# Editing an antibody Fv against the ribonuclease E inhibitor RraB

The binder covers a broad surface of ribonuclease E inhibitor RraB from Flavobacteriaceae: a set of strands bearing aromatic, aliphatic and acidic side chains, one side of a helix, and nearby loops. Every structure here is predicted, and every effect on binding is a computational judgement of the modelled interface, not a measurement.

Target sequence, possibly one domain of the protein: MKLIDKSTILEVFEDIRQKGEWDINRELLYGYFFLDENRQKLKTVGDNLKKNGYTFVDIFKAESEENEKAEMYYLHIEKVEIHSVDSLFERNIEFYKVAEKFGINSYDGFDIGDV

Starting Fv: VH: QVQLQQSGAELVKPGASVKLSCKASGYDVTIYKMYWVKQRPGQGLEWIGEIKFSNGETNFNEKFKSKATLTVDKSSSTAYMQLSSLTSEDSAVYYCTRAGFYPYWGQGTLVTVSA VL: DIQMTQSPASLSVSVGETVTITCRASENVYRHLAWYQQKQGKSPQLLVYAVRALLDGVPSRFSGSGSGTQYSLKINSLQSEDFGSYYCQHDFLGPVTFGGGTKLEIK

Predicted starting complex, target first:
Amino acid sequence: MKLIDKSTILEVFEDIRQKGEWDINRELLYGYFFLDENRQKLKTVGDNLKKNGYTFVDIFKAESEENEKAEMYYLHIEKVEIHSVDSLFERNIEFYKVAEKFGINSYDGFDIGDV
Amino acid sequence: QVQLQQSGAELVKPGASVKLSCKASGYDVTIYKMYWVKQRPGQGLEWIGEIKFSNGETNFNEKFKSKATLTVDKSSSTAYMQLSSLTSEDSAVYYCTRAGFYPYWGQGTLVTVSA
Amino acid sequence: DIQMTQSPASLSVSVGETVTITCRASENVYRHLAWYQQKQGKSPQLLVYAVRALLDGVPSRFSGSGSGTQYSLKINSLQSEDFGSYYCQHDFLGPVTFGGGTKLEIK
């Protein structure tokens, strides 16, 4: 499993900083996505994270142009946070461990939105 | 569940102003910005601007900066958009939509500018 | 500002055909890409968000894909209820922009 590295985080942080419309040093919305074929496993993760202060958005069907053997689903959780490159890197490591702990196919990464 | 309830249709004269409302429920309004979107009959969607409930900060599409004024009433969880100096070009459906990775939409308010 | 270029602007197709609608963003929008369907006289309805997450109730014949600056919505085996207008949207950084729309007409 390939981990999200710091260069990926640096790229999006620099895009945000250079454009100046969102303040990367203030609270922003951080979205996190887990991918698995079993909705119940994803629900268990989502319910667990909800108890730890995350918003459980929902579980959605994931589709692509290429036909896959099994239906895949996204768990979308989110939280308003302040992150540095280092702290978001550590958060991604935490969620790779969550995926492993609950037998989730993958932690699919993060995104950053405005609040 | 998240709901955005918009005010009813408006029939107004050229040169007048109108104030539209969008009442939010089902979430913490201080977390997410409210967007406003315009759609003229038979045409596409245009983003007007955004406002934060927490502090009233706004950003606008340059096209609408002199046309629209956005405000919020945090105690009633209601966002407002005032459109000024109305012309026939302002006849449209206006939507409020909640920001975030998962957008929620109001039902729209029809504004008709007629002499 | 990040521009969304949507194509085609209109398309006439028969029931049962497969349709692909594309949006090109002028810059990377990451997961900030959504697709809407709009029937005449109705508000836009979200079909797909975060590039490929389908909302509950959206038929599995719809799929979203893409990354970076190029994104697609595909409709397999078109049904008569699928005609209408489709819009892509980004909200990575302001101003939020929509694609110009695709009017899907049944031949």

Numbering is sequential along each chain and follows no antibody scheme. Each design is built on, and compared with, the best so far, called the incumbent.

## 1. Heavy Phe101Tyr

Predicted binding change for heavy Phe101Tyr: a large decrease. In CDR-H3, Phe101 sits against target Leu29, Gly31, His76, Asp111, Ile112 and Gly113. The variant cannot be placed reliably, so its contacts are unknown. Plausibly this snug site has no room or hydrogen-bond partner for an added hydroxyl. The starting Fv remains the incumbent.

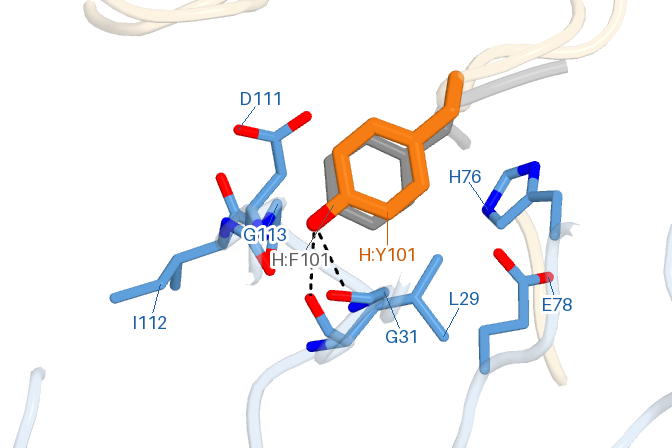
Heavy Phe101Tyr, old side chain gray and new orange, with target residues including Leu29, His76 and Ile112 in blue. Here and below, any dashes link polar atoms that lie close in one sampled model; the discussion ignores those that don't recur across predictions.

## 2. Heavy Lys33Pro

With heavy Lys33Pro in place, predicted binding rises. In CDR-H1, Lys33 touches target Asp114 and Val115 and forms a salt bridge with the aspartate. Proline keeps the Val115 contact, while heavy Lys52 takes over the bridge. One lysine may be enough for this acid, and proline may also steady the loop. The edit is carried forward.

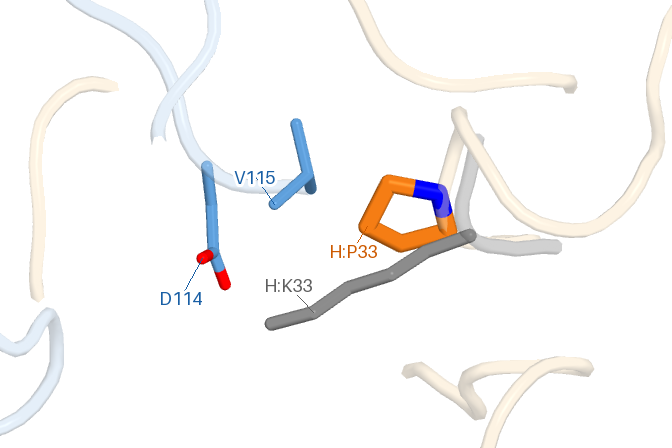
Heavy Lys33Pro beside target Asp114 and Val115.

## 3. Heavy Ile31Tyr/Pro33Lys/Pro103Ser

With heavy Ile31Tyr/Pro33Lys/Pro103Ser, the modelled affinity for the target falls sharply. In the incumbent, Ile31 rests on target Val80 and Pro33 on target Val115, while Pro103 in CDR-H3 has no lasting contact. No dependable pose emerges for the variant. Undoing the previous gain probably contributes, but the three effects cannot be separated. The incumbent stands.

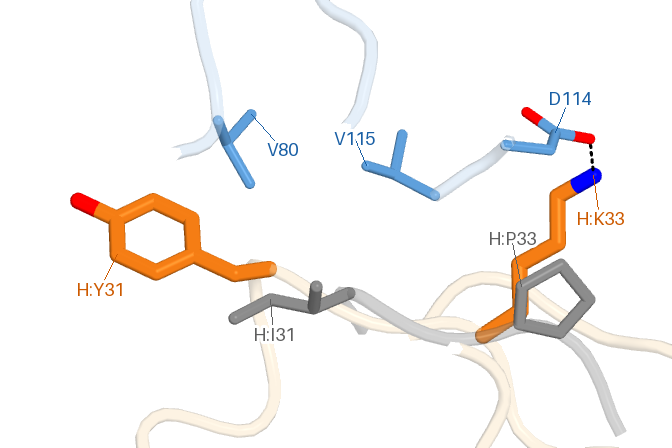
Heavy Ile31Tyr/Pro33Lys near target Val80, Asp114 and Val115.

## 4. Light Leu93Ala

From what the model says, light Leu93Ala likely enhances binding. At this CDR-L3 position, alanine meets target Ile16, Lys19 and Trp22, just as leucine does. Light Ile2 now reaches target Lys19 and light Tyr30 settles against target Asp15, although light Gly94 loses its backbone hydrogen bond to target Glu21. A smaller side chain may let its neighbours sit closer to the helix. This becomes the incumbent.

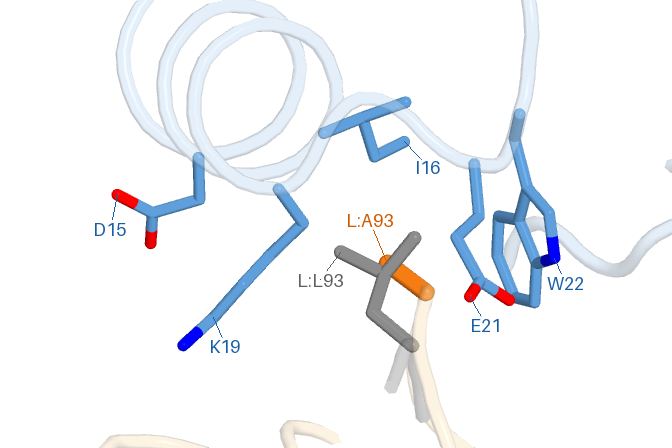
Light Leu93Ala with target Ile16, Lys19 and Trp22.

## 5. Light Val51Ile/Leu54Ile/Leu55Val

Computed binding change for light Val51Ile/Leu54Ile/Leu55Val: an increase. All three lie in CDR-L2. Position 51 still has no steady target contact, position 54 keeps its packing and backbone-to-backbone hydrogen bond with target Lys61, and position 55 still only grazes target Phe60. These unchanged contacts do not explain the gain. All three edits are kept.

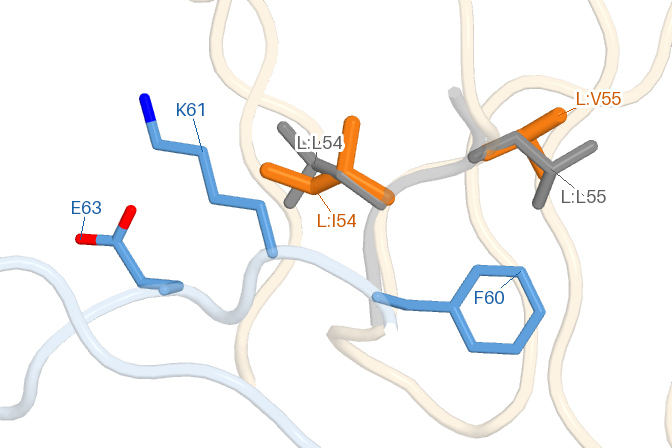
Light Leu54Ile/Leu55Val alongside target Phe60, Lys61 and Glu63.

## 6. Heavy Asn59Thr, light Glu27Gln/Asp56Lys

With heavy Asn59Thr and light Glu27Gln/Asp56Lys in place, predicted binding stays about level. In CDR-L2, Lys56 turns a like-charge pairing with target Asp58 into a salt bridge, but approaches the positive target Arg39. In CDR-L1, Gln27 gives up the bridge to target Lys19. Heavy position 59 still just brushes target Glu21. The electrostatic gains and losses may cancel. None of the edits is kept.

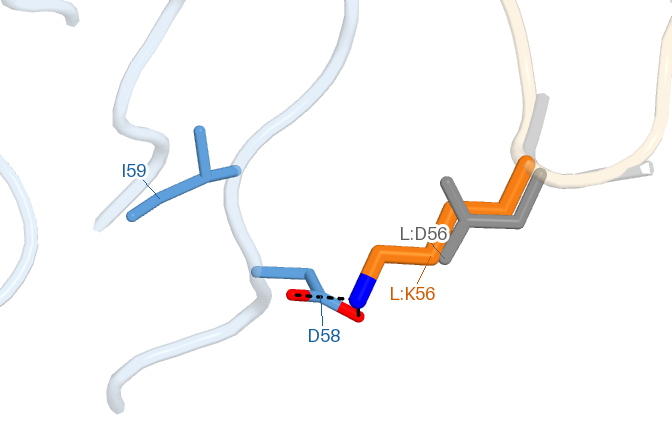
Light Asp56Lys near target Asp58 and Ile59.

## 7. Light Gly94Val

With light Gly94Val, the binder's computed affinity falls. Either residue at this CDR-L3 position only skims target Glu21, but the neighbours change: light Ala93 loses target Ile16 and Trp22, and light Ile2 loses target Lys19. Light Glu27 gains packing against that lysine and light Arg52 bridges to target Asp108, apparently without compensating. The loop may need glycine's backbone freedom. Glycine stays.

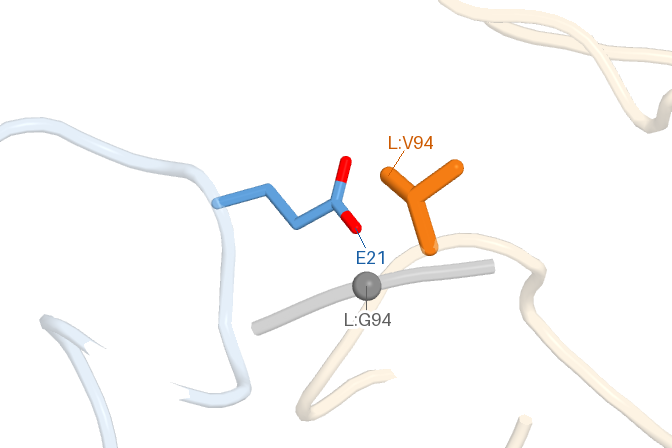
Light Gly94Val next to target Glu21.

## 8. Heavy Glu57Gln/Phe101Lys, light Arg31Tyr

According to the model, heavy Glu57Gln/Phe101Lys with light Arg31Tyr likely diminishes binding greatly. Heavy Gln57 loses a salt bridge to target Arg26, and Lys101 retains only a faint touch on target His76. Light Tyr31 still lies against target Asp111 but lacks arginine's hydrogen bonds, bridge to target Asp108 and packing with target Phe33. Neighbouring contacts with target Phe33, Phe60 and His76 also disappear. Lost packing and lost charge pairing probably both matter. The design is dropped.

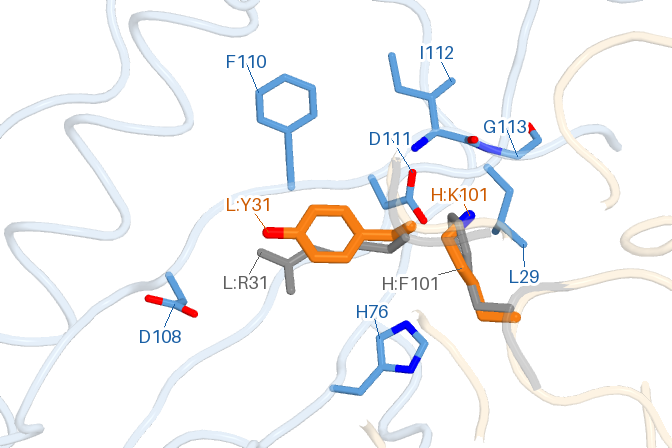
Heavy Phe101Lys and light Arg31Tyr among target Leu29, His76, Asp108 and Asp111.

## 9. Heavy Tyr32Asn, light Arg31Tyr/His32Thr

Predicted binding change for heavy Tyr32Asn with light Arg31Tyr/His32Thr: a steep decrease. In the incumbent, heavy Tyr32 covers target Leu29 and hydrogen-bonds to Glu78. Light Arg31 pairs with target Asp108, and light His32 meets target Trp22 and bonds to the Ile112 backbone. The variant's placement is too uncertain to read. Disrupting this polar network is a reasonable explanation, though no single edit can be blamed. The incumbent holds.

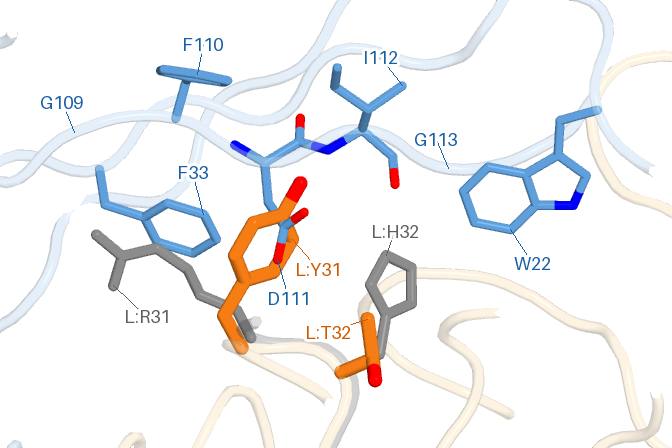
Light Arg31Tyr/His32Thr laid onto the earlier design's pose, with target Trp22, Phe33, Asp111 and Ile112.

## 10. Heavy Ile31Asp, light Asp91Glu/Gly94Asn

With heavy Ile31Asp and light Asp91Glu/Gly94Asn in place, modelled binding falls steeply. Heavy Asp31 still meets target Val80, now setting a charge against a nonpolar side chain. Light positions 91 and 94 remain marginal to target Trp22 and Glu21. Heavy Lys52 loses its hydrogen bond to target Val115, while light Ile2 and Phe92 lose target Lys19 and Val12, respectively. Both the charge and the loss of glycine could contribute. Nothing is carried forward.

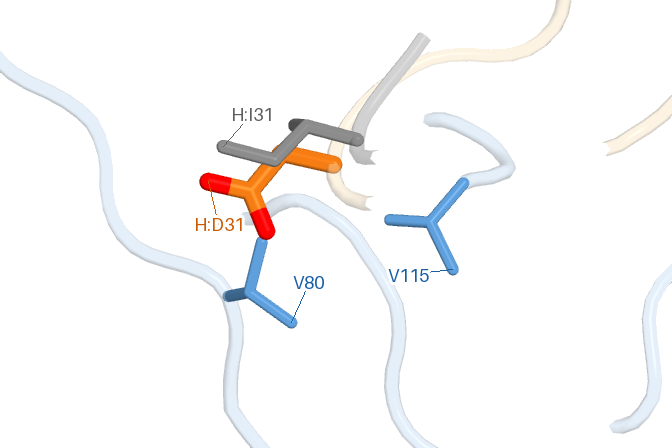
Heavy Ile31Asp with target Val80 and Val115.

## 11. Heavy Tyr102Ile, light Tyr49Thr/Ala93Val

With heavy Tyr102Ile and light Tyr49Thr/Ala93Val, predicted affinity stays roughly where it was. Heavy Ile102 preserves contact with target Phe60, as light Val93 does with target Ile16, Lys19 and Trp22. In the light framework, Thr49 loses tyrosine's packing with target Phe60 and His76 and its hydrogen bond to the histidine. Among other shifts, light Gly94 regains its bond to target Glu21, so the changes may offset one another. The incumbent is retained.

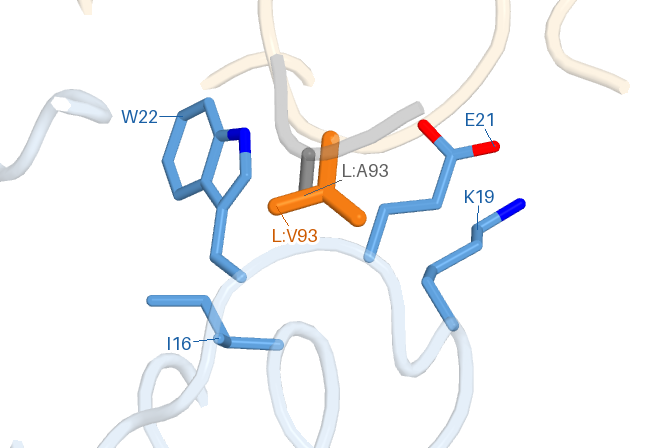
Light Ala93Val facing target Ile16, Lys19, Glu21 and Trp22.

## 12. Heavy Val29Ile/Tyr102Leu, light Ala53Ile

The model suggests that heavy Val29Ile/Tyr102Leu with light Ala53Ile likely enhances binding. In CDR-L2, Ala53 hardly reaches the target, whereas Ile53 nestles against target Phe33, Phe60 and Tyr74. Light Ala50 gives up its contact with that Phe33. Heavy Leu102 keeps target Phe60, heavy Ile29 has no steady contact, and heavy Phe101 adds target Tyr30. Better filling of the aromatic patch is a plausible cause, though not isolated. All three edits enter the incumbent.

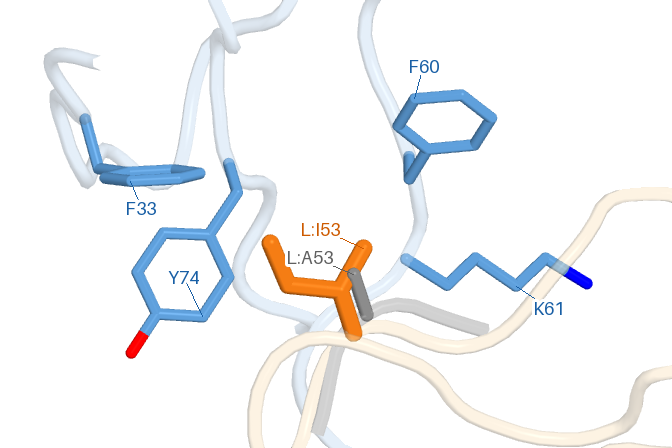
Light Ala53Ile with target Phe33, Phe60, Lys61 and Tyr74.

## 13. Light Val55Ala

Computed binding change for light Val55Ala: essentially none. Both side chains only graze target Phe60, and neighbouring light Asp56 now leans on that ring. This CDR-L2 side chain appears to contribute little directly. Valine stays.

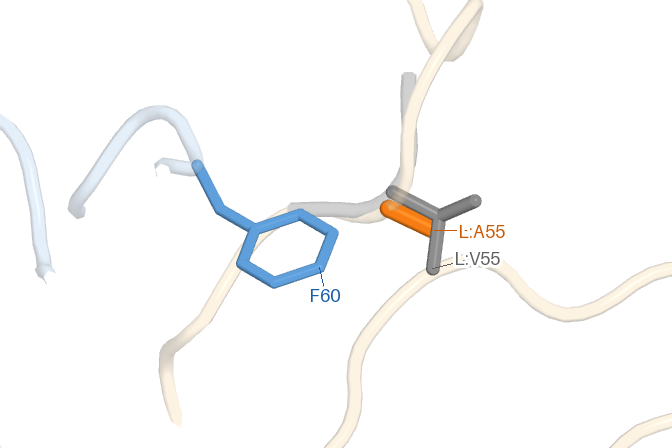
Light Val55Ala beside target Phe60.

## 14. Light Asp56Glu

With light Asp56Glu in place, expected binding stays about level. Aspartate lies near the like-charged target Asp58, while glutamate avoids that encounter and lightly touches target Phe60. Together with design 6, this suggests that the repulsion costs little. The edit is not kept.

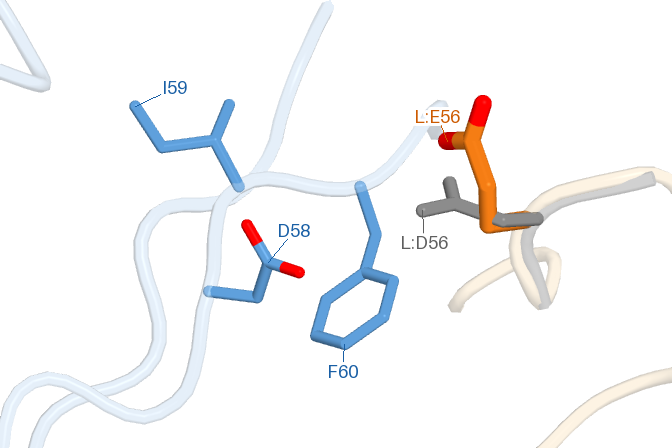
Light Asp56Glu near target Asp58, Ile59 and Phe60.

## 15. Heavy Asn59Tyr

With heavy Asn59Tyr, modelled affinity remains much as it was. In CDR-H2, tyrosine lies against target Glu21, which asparagine scarcely reaches, and light His32 gains a hydrogen bond to target Asp111. Covering a charged loop residue may offer little hydrophobic benefit. The incumbent is unchanged.

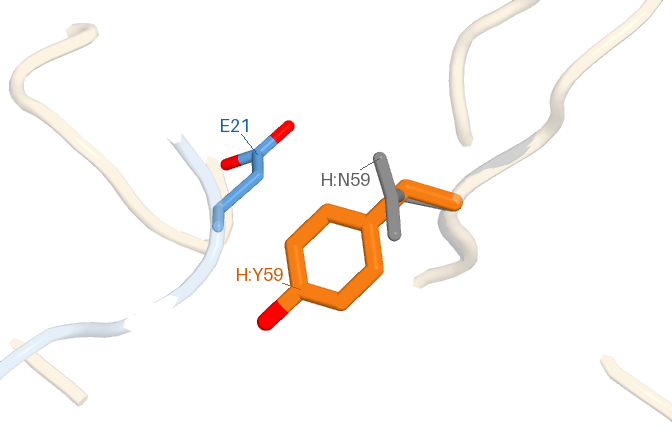
Heavy Asn59Tyr next to target Glu21.

## 16. Heavy Ile31Gly

From what the model says, heavy Ile31Gly likely diminishes binding. Glycine gives up the CDR-H1 contact with target Val80 and merely brushes target Val115, although light His32 gains a bond to target Asp111. An aliphatic side chain seems to suit Val80, which also fits the tyrosine and aspartate combinations in designs 3 and 10. Isoleucine stays.

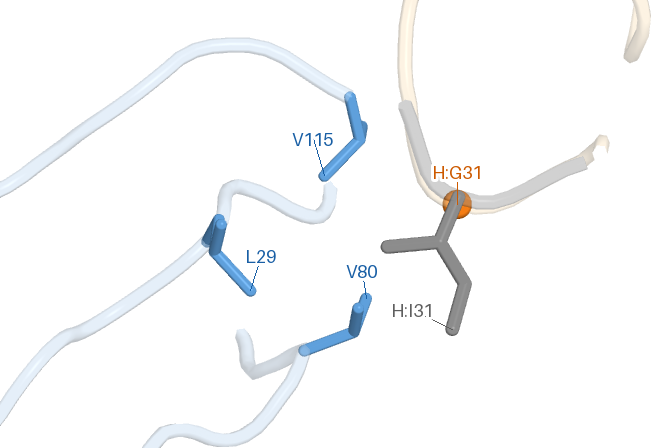
Heavy Ile31Gly with target Leu29, Val80 and Val115.

## The resulting Fv

Design 12 is the overall best, with a confidently modelled interface and much better predicted binding than the start. It carries heavy Val29Ile/Lys33Pro/Tyr102Leu and light Val51Ile/Ala53Ile/Leu54Ile/Leu55Val/Leu93Ala.

Final Fv: VH: QVQLQQSGAELVKPGASVKLSCKASGYDITIYPMYWVKQRPGQGLEWIGEIKFSNGETNFNEKFKSKATLTVDKSSSTAYMQLSSLTSEDSAVYYCTRAGFLPYWGQGTLVTVSA VL: DIQMTQSPASLSVSVGETVTITCRASENVYRHLAWYQQKQGKSPQLLVYAIRIIVDGVPSRFSGSGSGTQYSLKINSLQSEDFGSYYCQHDFAGPVTFGGGTKLEIK

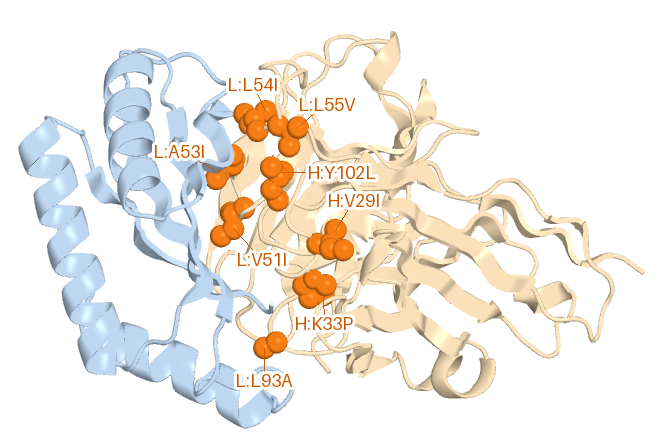
The final complex, target pale blue and binder pale orange, with side chains that differ from the start as orange spheres.

## What this target wants from a binder

The predictions favor fitted nonpolar side chains over the strands: phenylalanine at heavy 101 among target Leu29, His76 and Ile112, and isoleucine at heavy 31 on target Val80. Combined edits suggest isoleucine at light 53 for the aromatic patch, and allow tyrosine, isoleucine or leucine at heavy 102. Beside the helix, alanine is favored over leucine at light 93, with glycine at light 94.

For the acidic sites, the favored arrangement has proline at heavy 33 and heavy Lys52 pairing with target Asp114. It also keeps light Arg31 on target Asp108 and the hydrogen-bonding rings of heavy Tyr32 and light His32, though these three are tested only in groups.

The predictions argue against adding a hydroxyl at heavy 101, removing the side chain at heavy 31, or adding bulk at light 94. Less directly, they disfavor lysine at heavy 101 and aspartate at heavy 31. Single edits at light 55, light 56 and heavy 59 bring no clear predicted gain.